Interviewer: What chemical problem does this site pose?

Designer: It is a helical surface of FliS, a flagellar secretion chaperone from Gammaproteobacteria, where leucines and a tyrosine lie among acidic and basic side chains. A nanobody has to cover the greasy parts while accommodating charges of both signs. All structures and outcomes here are computed predictions, untested by experiment.

Interviewer: The target sequence is: MNLALKKQFIKQYSDNYVETAVSEATPHKLVEMLYDAATRNIKLAKVFIQQGNNEKKSEHINKALAIINALRAGVDMDKGGEVAGNLFDLYDYCYRRLFEASLKNDTEVLDEILSHITSVSEAWKDMPENYRRASKAQIDQMSA

The starting nanobody, numbered sequentially and not by an antibody scheme, is: EVQLVESGGGLVQAGGSLRLSCVASGIILDSPVLAWYRQPPGNERDWVATIIRKIPSYADSVKGRFTVSRDNAKNTLYLQMNSLEPEDTATYYCWDDRRDIWGQGTLVTVSS

Here is the predicted structure of the unmutated complex.
Amino acid sequence: MNLALKKQFIKQYSDNYVETAVSEATPHKLVEMLYDAATRNIKLAKVFIQQGNNEKKSEHINKALAIINALRAGVDMDKGGEVAGNLFDLYDYCYRRLFEASLKNDTEVLDEILSHITSVSEAWKDMPENYRRASKAQIDQMSA
Amino acid sequence: EVQLVESGGGLVQAGGSLRLSCVASGIILDSPVLAWYRQPPGNERDWVATIIRKIPSYADSVKGRFTVSRDNAKNTLYLQMNSLEPEDTATYYCWDDRRDIWGQGTLVTVSS
């Protein structure tokens, strides 16, 4: 887990409580928090699309895009074989589709992206603690 | 000539199962992202399932009942549909993200 991910997460929150939690987070916990933040921003963007508020929609889409981009960049730095390739392709697809959905205000595509992020987040959260220092082979097993 | 061809549709009773196939010709089906969509009669096309390399995701309406998978050696994308409901009646399409191409569709009709 790299410093860029911590900085991106702090940028999205101005609450001192959140800053303290990020400072003490393990790399695994930080990624978990990024998935939660991406999900929350996409859900908020959906609400603002339904309300016709393009300014607030764009604000939350941009936050979600920044999170996904940071996650994607982190994979490139953490060379990890097949698991890294799977995660990179997932983040890349989510980024492109999220951008498209924002341009078209397409909430069905937002729901699809939420499903992708939720699926990987659940696998990430369910990883046993001793496996959190695990080899990429064990991570591949979780992603299958 | 590059095309995707769906098969496996048909008439099935509620509670039944079907397995759809999508076979590519003229290309190797190596896109990281492949998906299934469906268009119910008189309605817009809805997302059903996506597989990103090995990671599947599903629409809430089909989660737990449908399974998407791919077999790269056979150049084929699959959709296993279990516990079918009349609401699943639609023309099902496969989609290749990299090439932005669709199949012609296969009709699934679920009778009550």
């Amino acid at each position: 887990m790299n410093l860029a991910l911590k900085k991106q997460f702090i940028k999205q929150y101005s609450d001192n409580y959140v800053e303290t939690a990020v400072s003490e987070a393990t790399p695994h916990k930080l990624v978990e928090m990024l998935y939660d933040a991406a999900t929350r921003n996409i859900k908020l963007a959906k609400v603002f699309i339904q309300q016709g508020n393009n300014e607030k929609k764009s604000e939350h889409i941009n936050k979600a895009l920044a999170i996904i981009n940071a996650l994607r960049a982190g994979v490139d730095m953490d060379k990890g074989g097949e698991v890294a390739g799977n995660l990179f392709d997932l983040y890349d697809y989510c980024y492109r589709r999220l951008f498209e959905a924002s341009l078209k205000n397409d909430t069905e595509v937002l729901d699809e992206i939420l499903s992708h992020i939720t699926s990987v987040s659940e696998a990430w959260k369910d990883m046993p603690e001793n496996y959190r220092r695990a080899s990429k082979a064990q991570i591949d097993q979780m992603s299958a | 000539e590059v095309q995707l061809v769906e098969s496996g549709g048909g008439l099935v009773q509620a509670g039944g199962s079907l397995r759809l196939s999508c076979v590519a010709s003229g290309i190797i089906l190596d896109s990281p992202v492949l998906a299934w969509y469906r268009q119910p009669p008189g309605n817009e096309r809805d997302w059903v399932a996506t597989i990103i390399r090995k990671i599947p995701s599903y629409a809430d309406s089909v989660k737990g009942r449908f399974t998407v998978s791919r077999d790269n050696a056979k150049n084929t994308l699959y959709l296993q549909m279990n516990s079918l409901e009349p609401e699943d009646t639609a023309t099902y399409y496969c989609w290749d993200d990299r090439r932005d191409i669709w199949g012609q569709g296969t009709l699934v009709t679920v009778s009550s």

Where does it sit at the outset?

Designer: Its CDR2 loop lies across target residues E82, N86, D89, L90 and H116. CDR1 and CDR3 meet the target's Y93, while the framework reaches R97, E112 and S115.

Interviewer: The first trial is I52V, in the binder's CDR2. What happens?

Designer: It is predicted to stabilize the complex, and V52 enters the working design. Isoleucine packs against the target's D89, L90, Y93 and H116, whereas valine, one carbon smaller, keeps only D89 and L90. The contacts don't explain the gain, though the smaller branch may fit more comfortably.

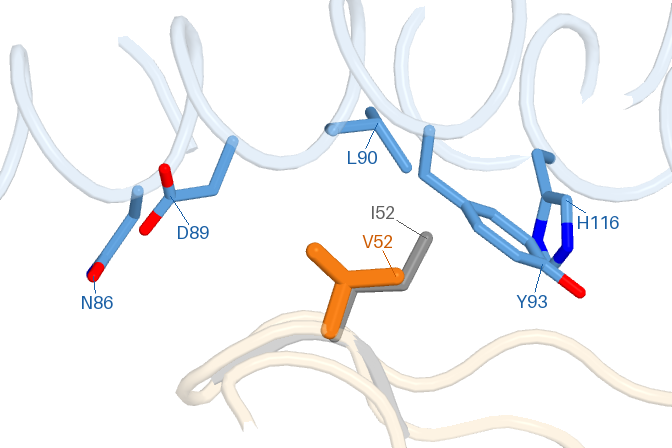
I52V beside target residues D89, L90, Y93 and H116, with the old side chain gray, the new one orange and the target's residues blue. Each close-up shows one of several predicted models, with close polar atoms joined by dashes; the description keeps to bonds found in a majority of the models.

Interviewer: What about D97G, in CDR3?

Designer: That is predicted to destabilize the complex greatly, so D97 stays. The aspartate rests against the target's Y93 and forms a salt bridge with its R96. Glycine has no side chain to do either, and may also loosen the loop.

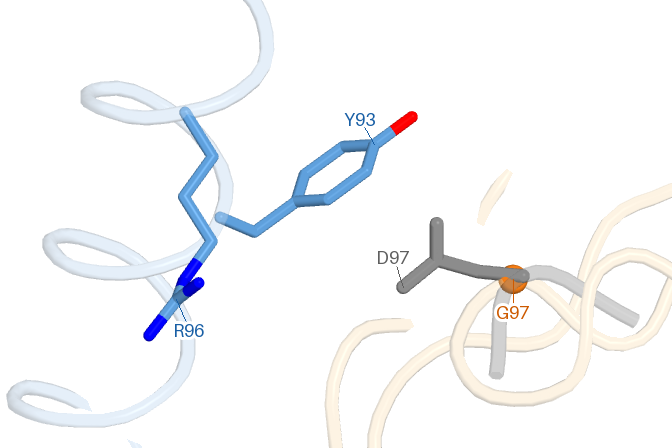
D97G with target residues Y93 and R96.

Interviewer: How does S57N fare, back in CDR2?

Designer: The prediction is a more stable complex, and the edit is kept. Serine packs against and hydrogen-bonds to the target's H116. Asparagine does the same, and its longer amide also bonds to S119. That reach may help, even though the binder's I55 loses touch with target L90.

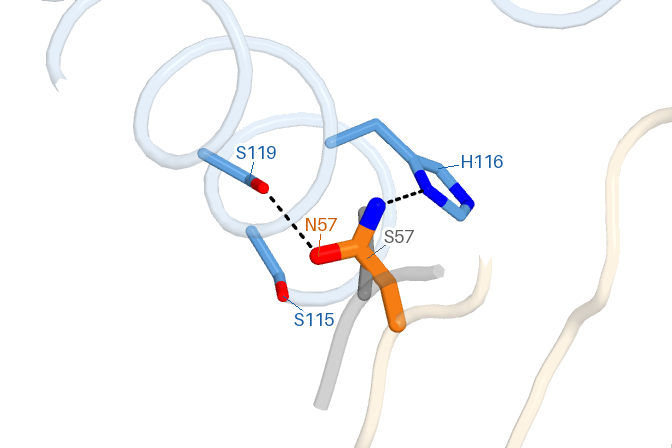
S57N with target residues S115, H116 and S119.

Interviewer: And D97N?

Designer: It is predicted to destabilize the complex and is dropped. Asparagine has nearly the shape of aspartate and still lies against target Y93, but without a charge it cannot form the salt bridge to R96. The binder's T50 also loses a contact with Y93, so charge may not be the whole cause.

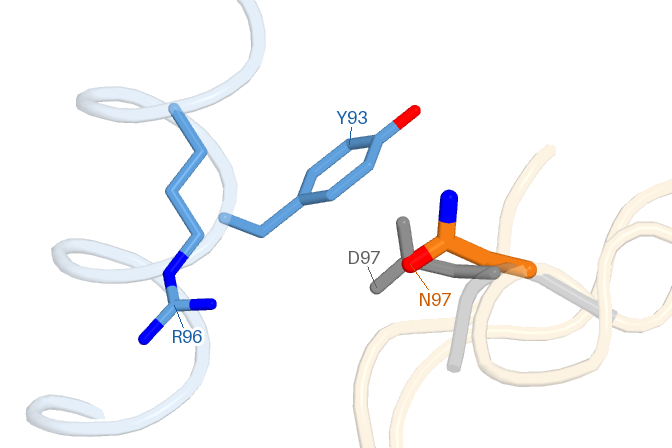
D97N with target residues Y93 and R96.

Interviewer: What comes of N57A/Y58H, both in CDR2?

Designer: Together they are predicted to stabilize the complex, and both carry forward. Alanine gives up asparagine's hydrogen bonds and sits against the target's S115 and H116. Y58 only grazes S115, while H58 makes a backbone hydrogen bond to it. Binder V52 also regains target Y93, and I55 regains L90. The loop may be seating better, but neither edit can take the credit alone.

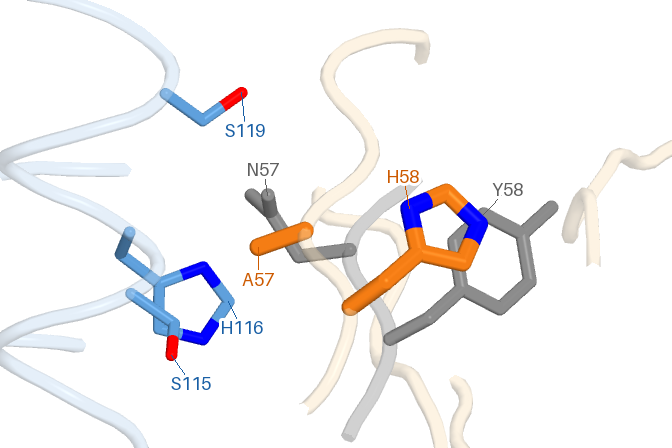
N57A/Y58H with target residues S115, H116 and S119.

Interviewer: What does D97S do?

Designer: The complex is predicted to be less stable, so the working design is unchanged. Serine is polar, but short and neutral. It loses aspartate's salt bridge to target R96 and only brushes Y93, which probably accounts for the decline.

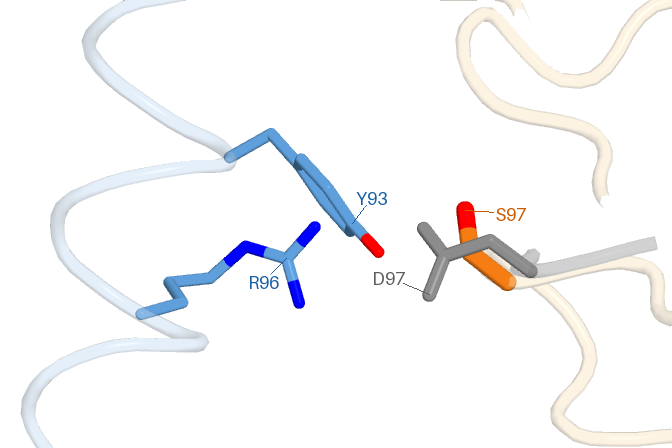
D97S with target residues Y93 and R96.

Interviewer: How about K54N/P56W, in CDR2?

Designer: Predicted stability is about the same, and the pair is not adopted. Lysine's salt bridge to the target's E82 gives way to a faint contact between asparagine and N86. Tryptophan keeps proline's backbone hydrogen bond to S119, with no new packing from its ring. Either the salt bridge is worth little or the edits offset each other.

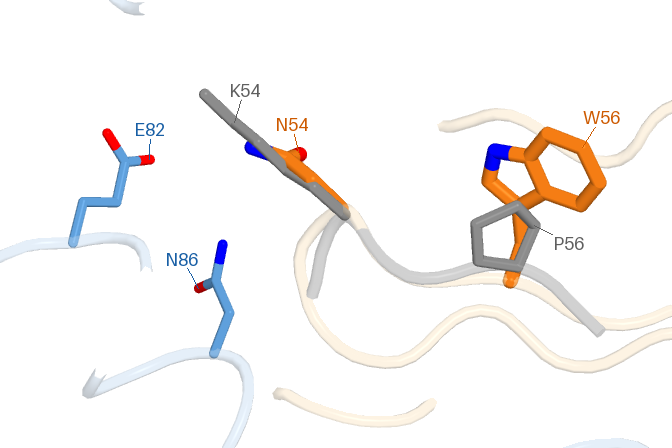
K54N/P56W with target residues E82 and N86.

Interviewer: What follows from A57T?

Designer: It is predicted to destabilize the complex, and alanine stays. Threonine keeps the packing against target S115 and H116 and adds a hydrogen bond to H116, but binder V52 loses Y93. Its branching close to the backbone may nudge the loop out of place, at a cost the new bond doesn't repay.

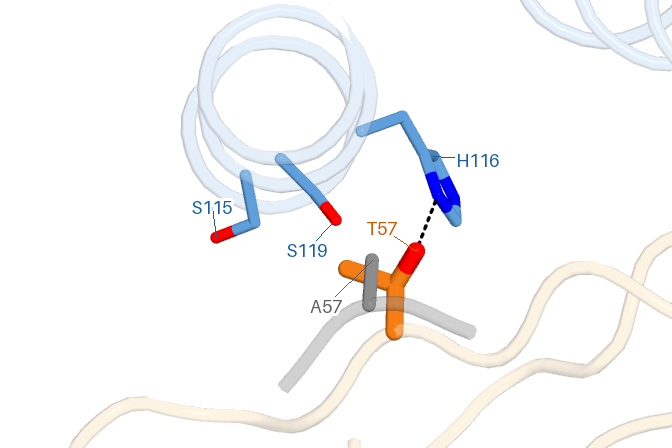
A57T with target residues S115, H116 and S119.

Interviewer: And D97A?

Designer: A large destabilization is predicted, so it is set aside. A methyl group cannot pair with the target's R96 as aspartate does, and it hardly reaches Y93. Since alanine is less flexible than glycine and also fares badly, missing interactions seem a likelier explanation than loop flexibility alone.

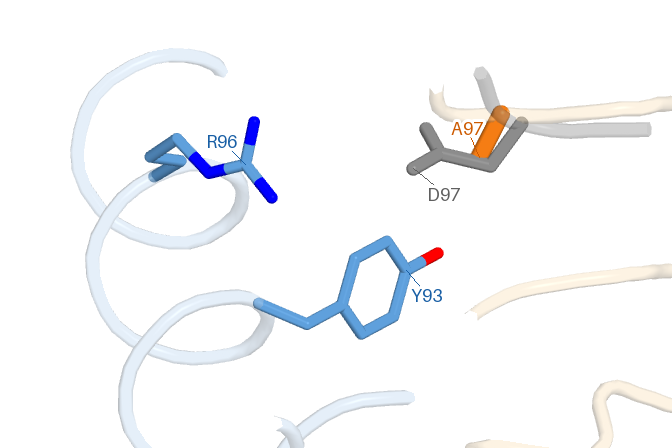
D97A with target residues Y93 and R96.

Interviewer: What does D97N do now that the working design carries A57 and H58?

Designer: This time predicted stability is essentially unchanged, and aspartate stays. Asparagine keeps the contact with target Y93 and replaces the salt bridge with a hydrogen bond to R96, while binder W95 loses Y93. That bond, absent in the earlier trial, may explain the difference, suggesting that a neutral polar partner can sometimes serve.

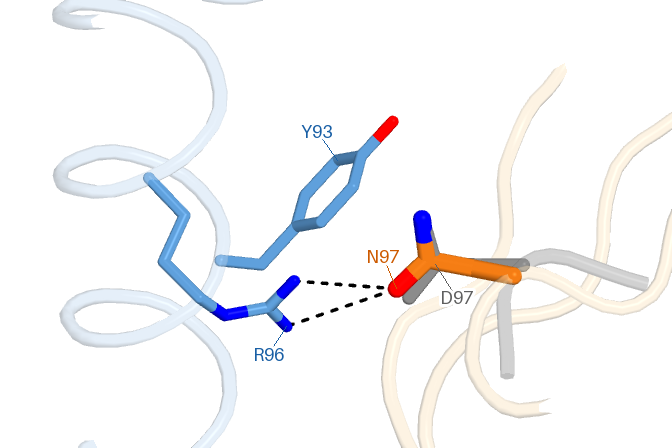
D97N with target residues Y93 and R96.

Interviewer: What about P56H/A59H/D97Y, spanning CDR2 and CDR3?

Designer: The set is predicted to leave stability about where it is, and none of it is kept. H56 retains the backbone bond to target S119, and position 59 has no lasting contact before or after. Tyrosine gives up the R96 salt bridge but lies against the target's Y93, R97 and E100, hydrogen-bonding to E100. Binder W95 shifts from Y93 to R97. This may be an even trade, though the histidines could mask a gain or loss.

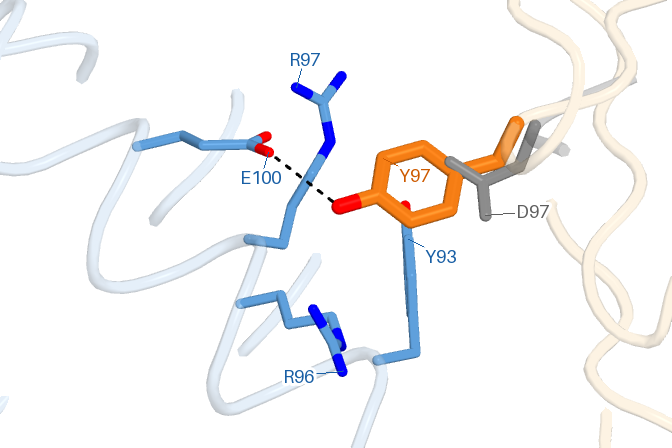
D97Y with target residues Y93, R96, R97 and E100.

Interviewer: How does R53K/I55G turn out, in CDR2?

Designer: It is predicted to destabilize the complex severely and is discarded. In the working design, R53 lies along target N86 and D89 and forms a salt bridge with D89, while I55 covers N86, L87 and L90. The variant cannot be placed reliably, so its contacts are unknown. Lysine keeps the charge but lacks arginine's flat, branched tip, and glycine removes a hydrophobic side chain. Either could be responsible.

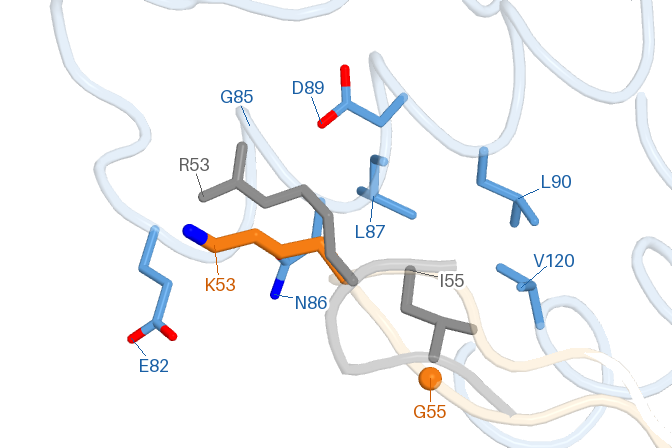
R53K/I55G laid onto the earlier design's pose, with target residues including N86, L87, D89 and L90.

Interviewer: And I55D by itself?

Designer: The predicted effect is destabilizing, so isoleucine remains. Aspartate holds none of its contacts with target N86, L87 and L90, and binder A57 slips off S115. A carboxylate is costly to strip of water, and leucines offer it nothing in return, so this spot probably prefers a hydrophobic group.

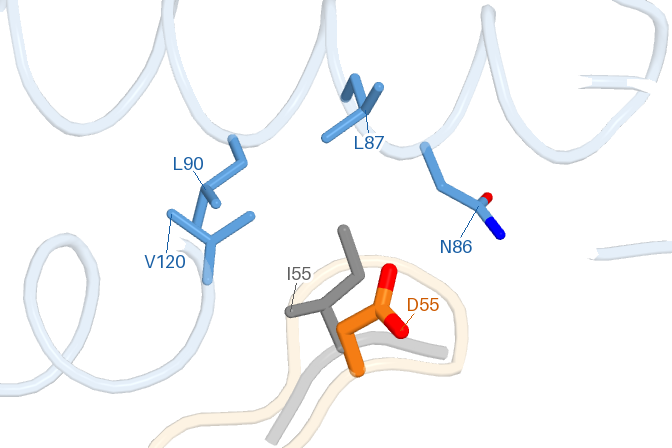
I55D with target residues N86, L87, L90 and V120.

Interviewer: What is the result of H58Y/W95Q/D97S?

Designer: The complex is predicted to be far less stable, and the working design stands. Y58 keeps the backbone bond to target S115, so that bond doesn't require histidine. In CDR3, glutamine loses tryptophan's packing on Y93, and serine trades the salt bridge for glancing contacts with Y93 and R96. D97S is already unfavorable alone, and uncovering Y93 further plausibly adds to the damage.

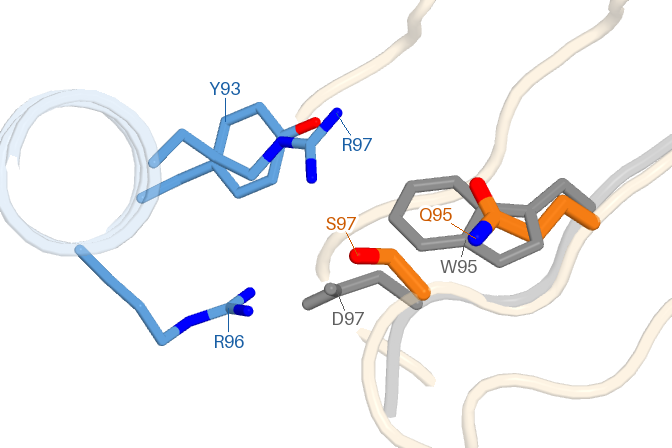
W95Q/D97S with target residues Y93, R96 and R97.

Interviewer: What about V33F/I55Y, in CDR1 and CDR2?

Designer: These are predicted to destabilize the complex sharply, and neither is retained. Beforehand, V33 touches target Y93 and I55 covers N86, L87 and L90. Afterward, no trustworthy binding pose emerges. Either ring might crowd the interface, but the pair doesn't reveal which, if either, does.

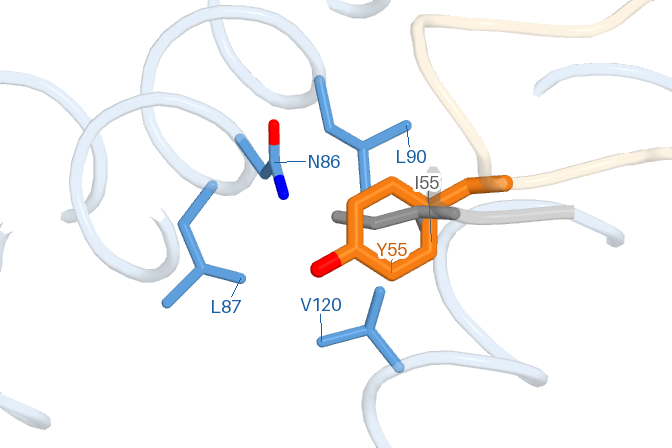
I55Y with target residues N86, L87, L90 and V120.

Interviewer: And I55W/P56Y/D97Y?

Designer: This combination is predicted to stabilize the complex and becomes the working design. Tryptophan leaves target N86, keeps L87 and L90, and extends to V120 and A123. Y56 loses the backbone bond to S119 and only skims H116 and S119. Y97 again exchanges the R96 salt bridge for packing on Y93, R97 and E100 and a hydrogen bond to E100. Binder W95 moves from Y93 to R97, while W47 and A57 release S115. Wider hydrophobic coverage by W55 is a plausible source of the gain, but no trial isolates it.

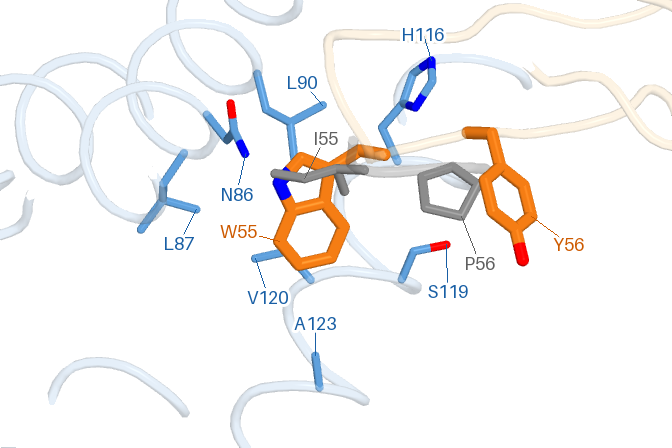
I55W/P56Y with target residues including L87, L90, V120 and A123.

Interviewer: Which design is best overall?

Designer: That one, which carries I52V/I55W/P56Y/S57A/Y58H/D97Y relative to the start. It is predicted to form a far more stable complex, with a confidently modelled interface.

Its sequence is: EVQLVESGGGLVQAGGSLRLSCVASGIILDSPVLAWYRQPPGNERDWVATIVRKWYAHADSVKGRFTVSRDNAKNTLYLQMNSLEPEDTATYYCWDYRRDIWGQGTLVTVSS

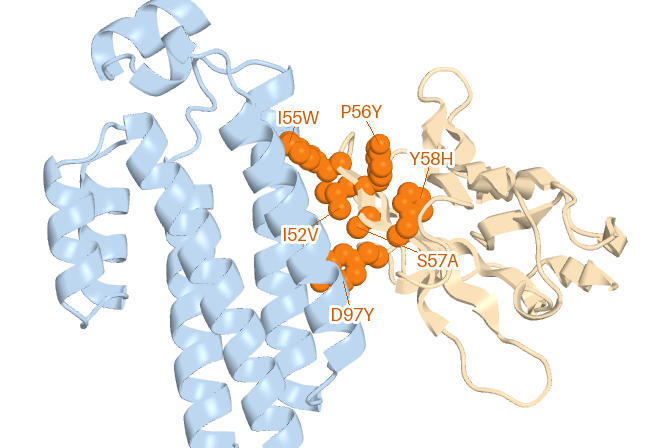
The whole final complex, with the target pale blue, the binder pale orange and side chains that differ from the start as orange spheres.

Interviewer: So what does this target want from a binder?

Designer: The predictions favor a hydrophobic side chain at binder position 55, over the target's L87 and L90, with tryptophan reaching V120 and A123 in the best design. Nearby they favor compact residues: valine over isoleucine at 52, and alanine over threonine at 57.

At binder position 97 they favor a side chain that both packs on target Y93 and finds a polar partner, such as aspartate with R96 or tyrosine with E100. Around that core, the best design keeps binder R53 paired with target D89, V33 against Y93, T50 bonded to E112, Y37 bonded to R97 and W95 against R97, although none of these is tested alone.

The predictions argue against glycine, alanine or serine at 97, an acid at 55, and the pairs R53K/I55G and V33F/I55Y. They also caution against assuming that an added hydrogen bond helps when packing is lost elsewhere.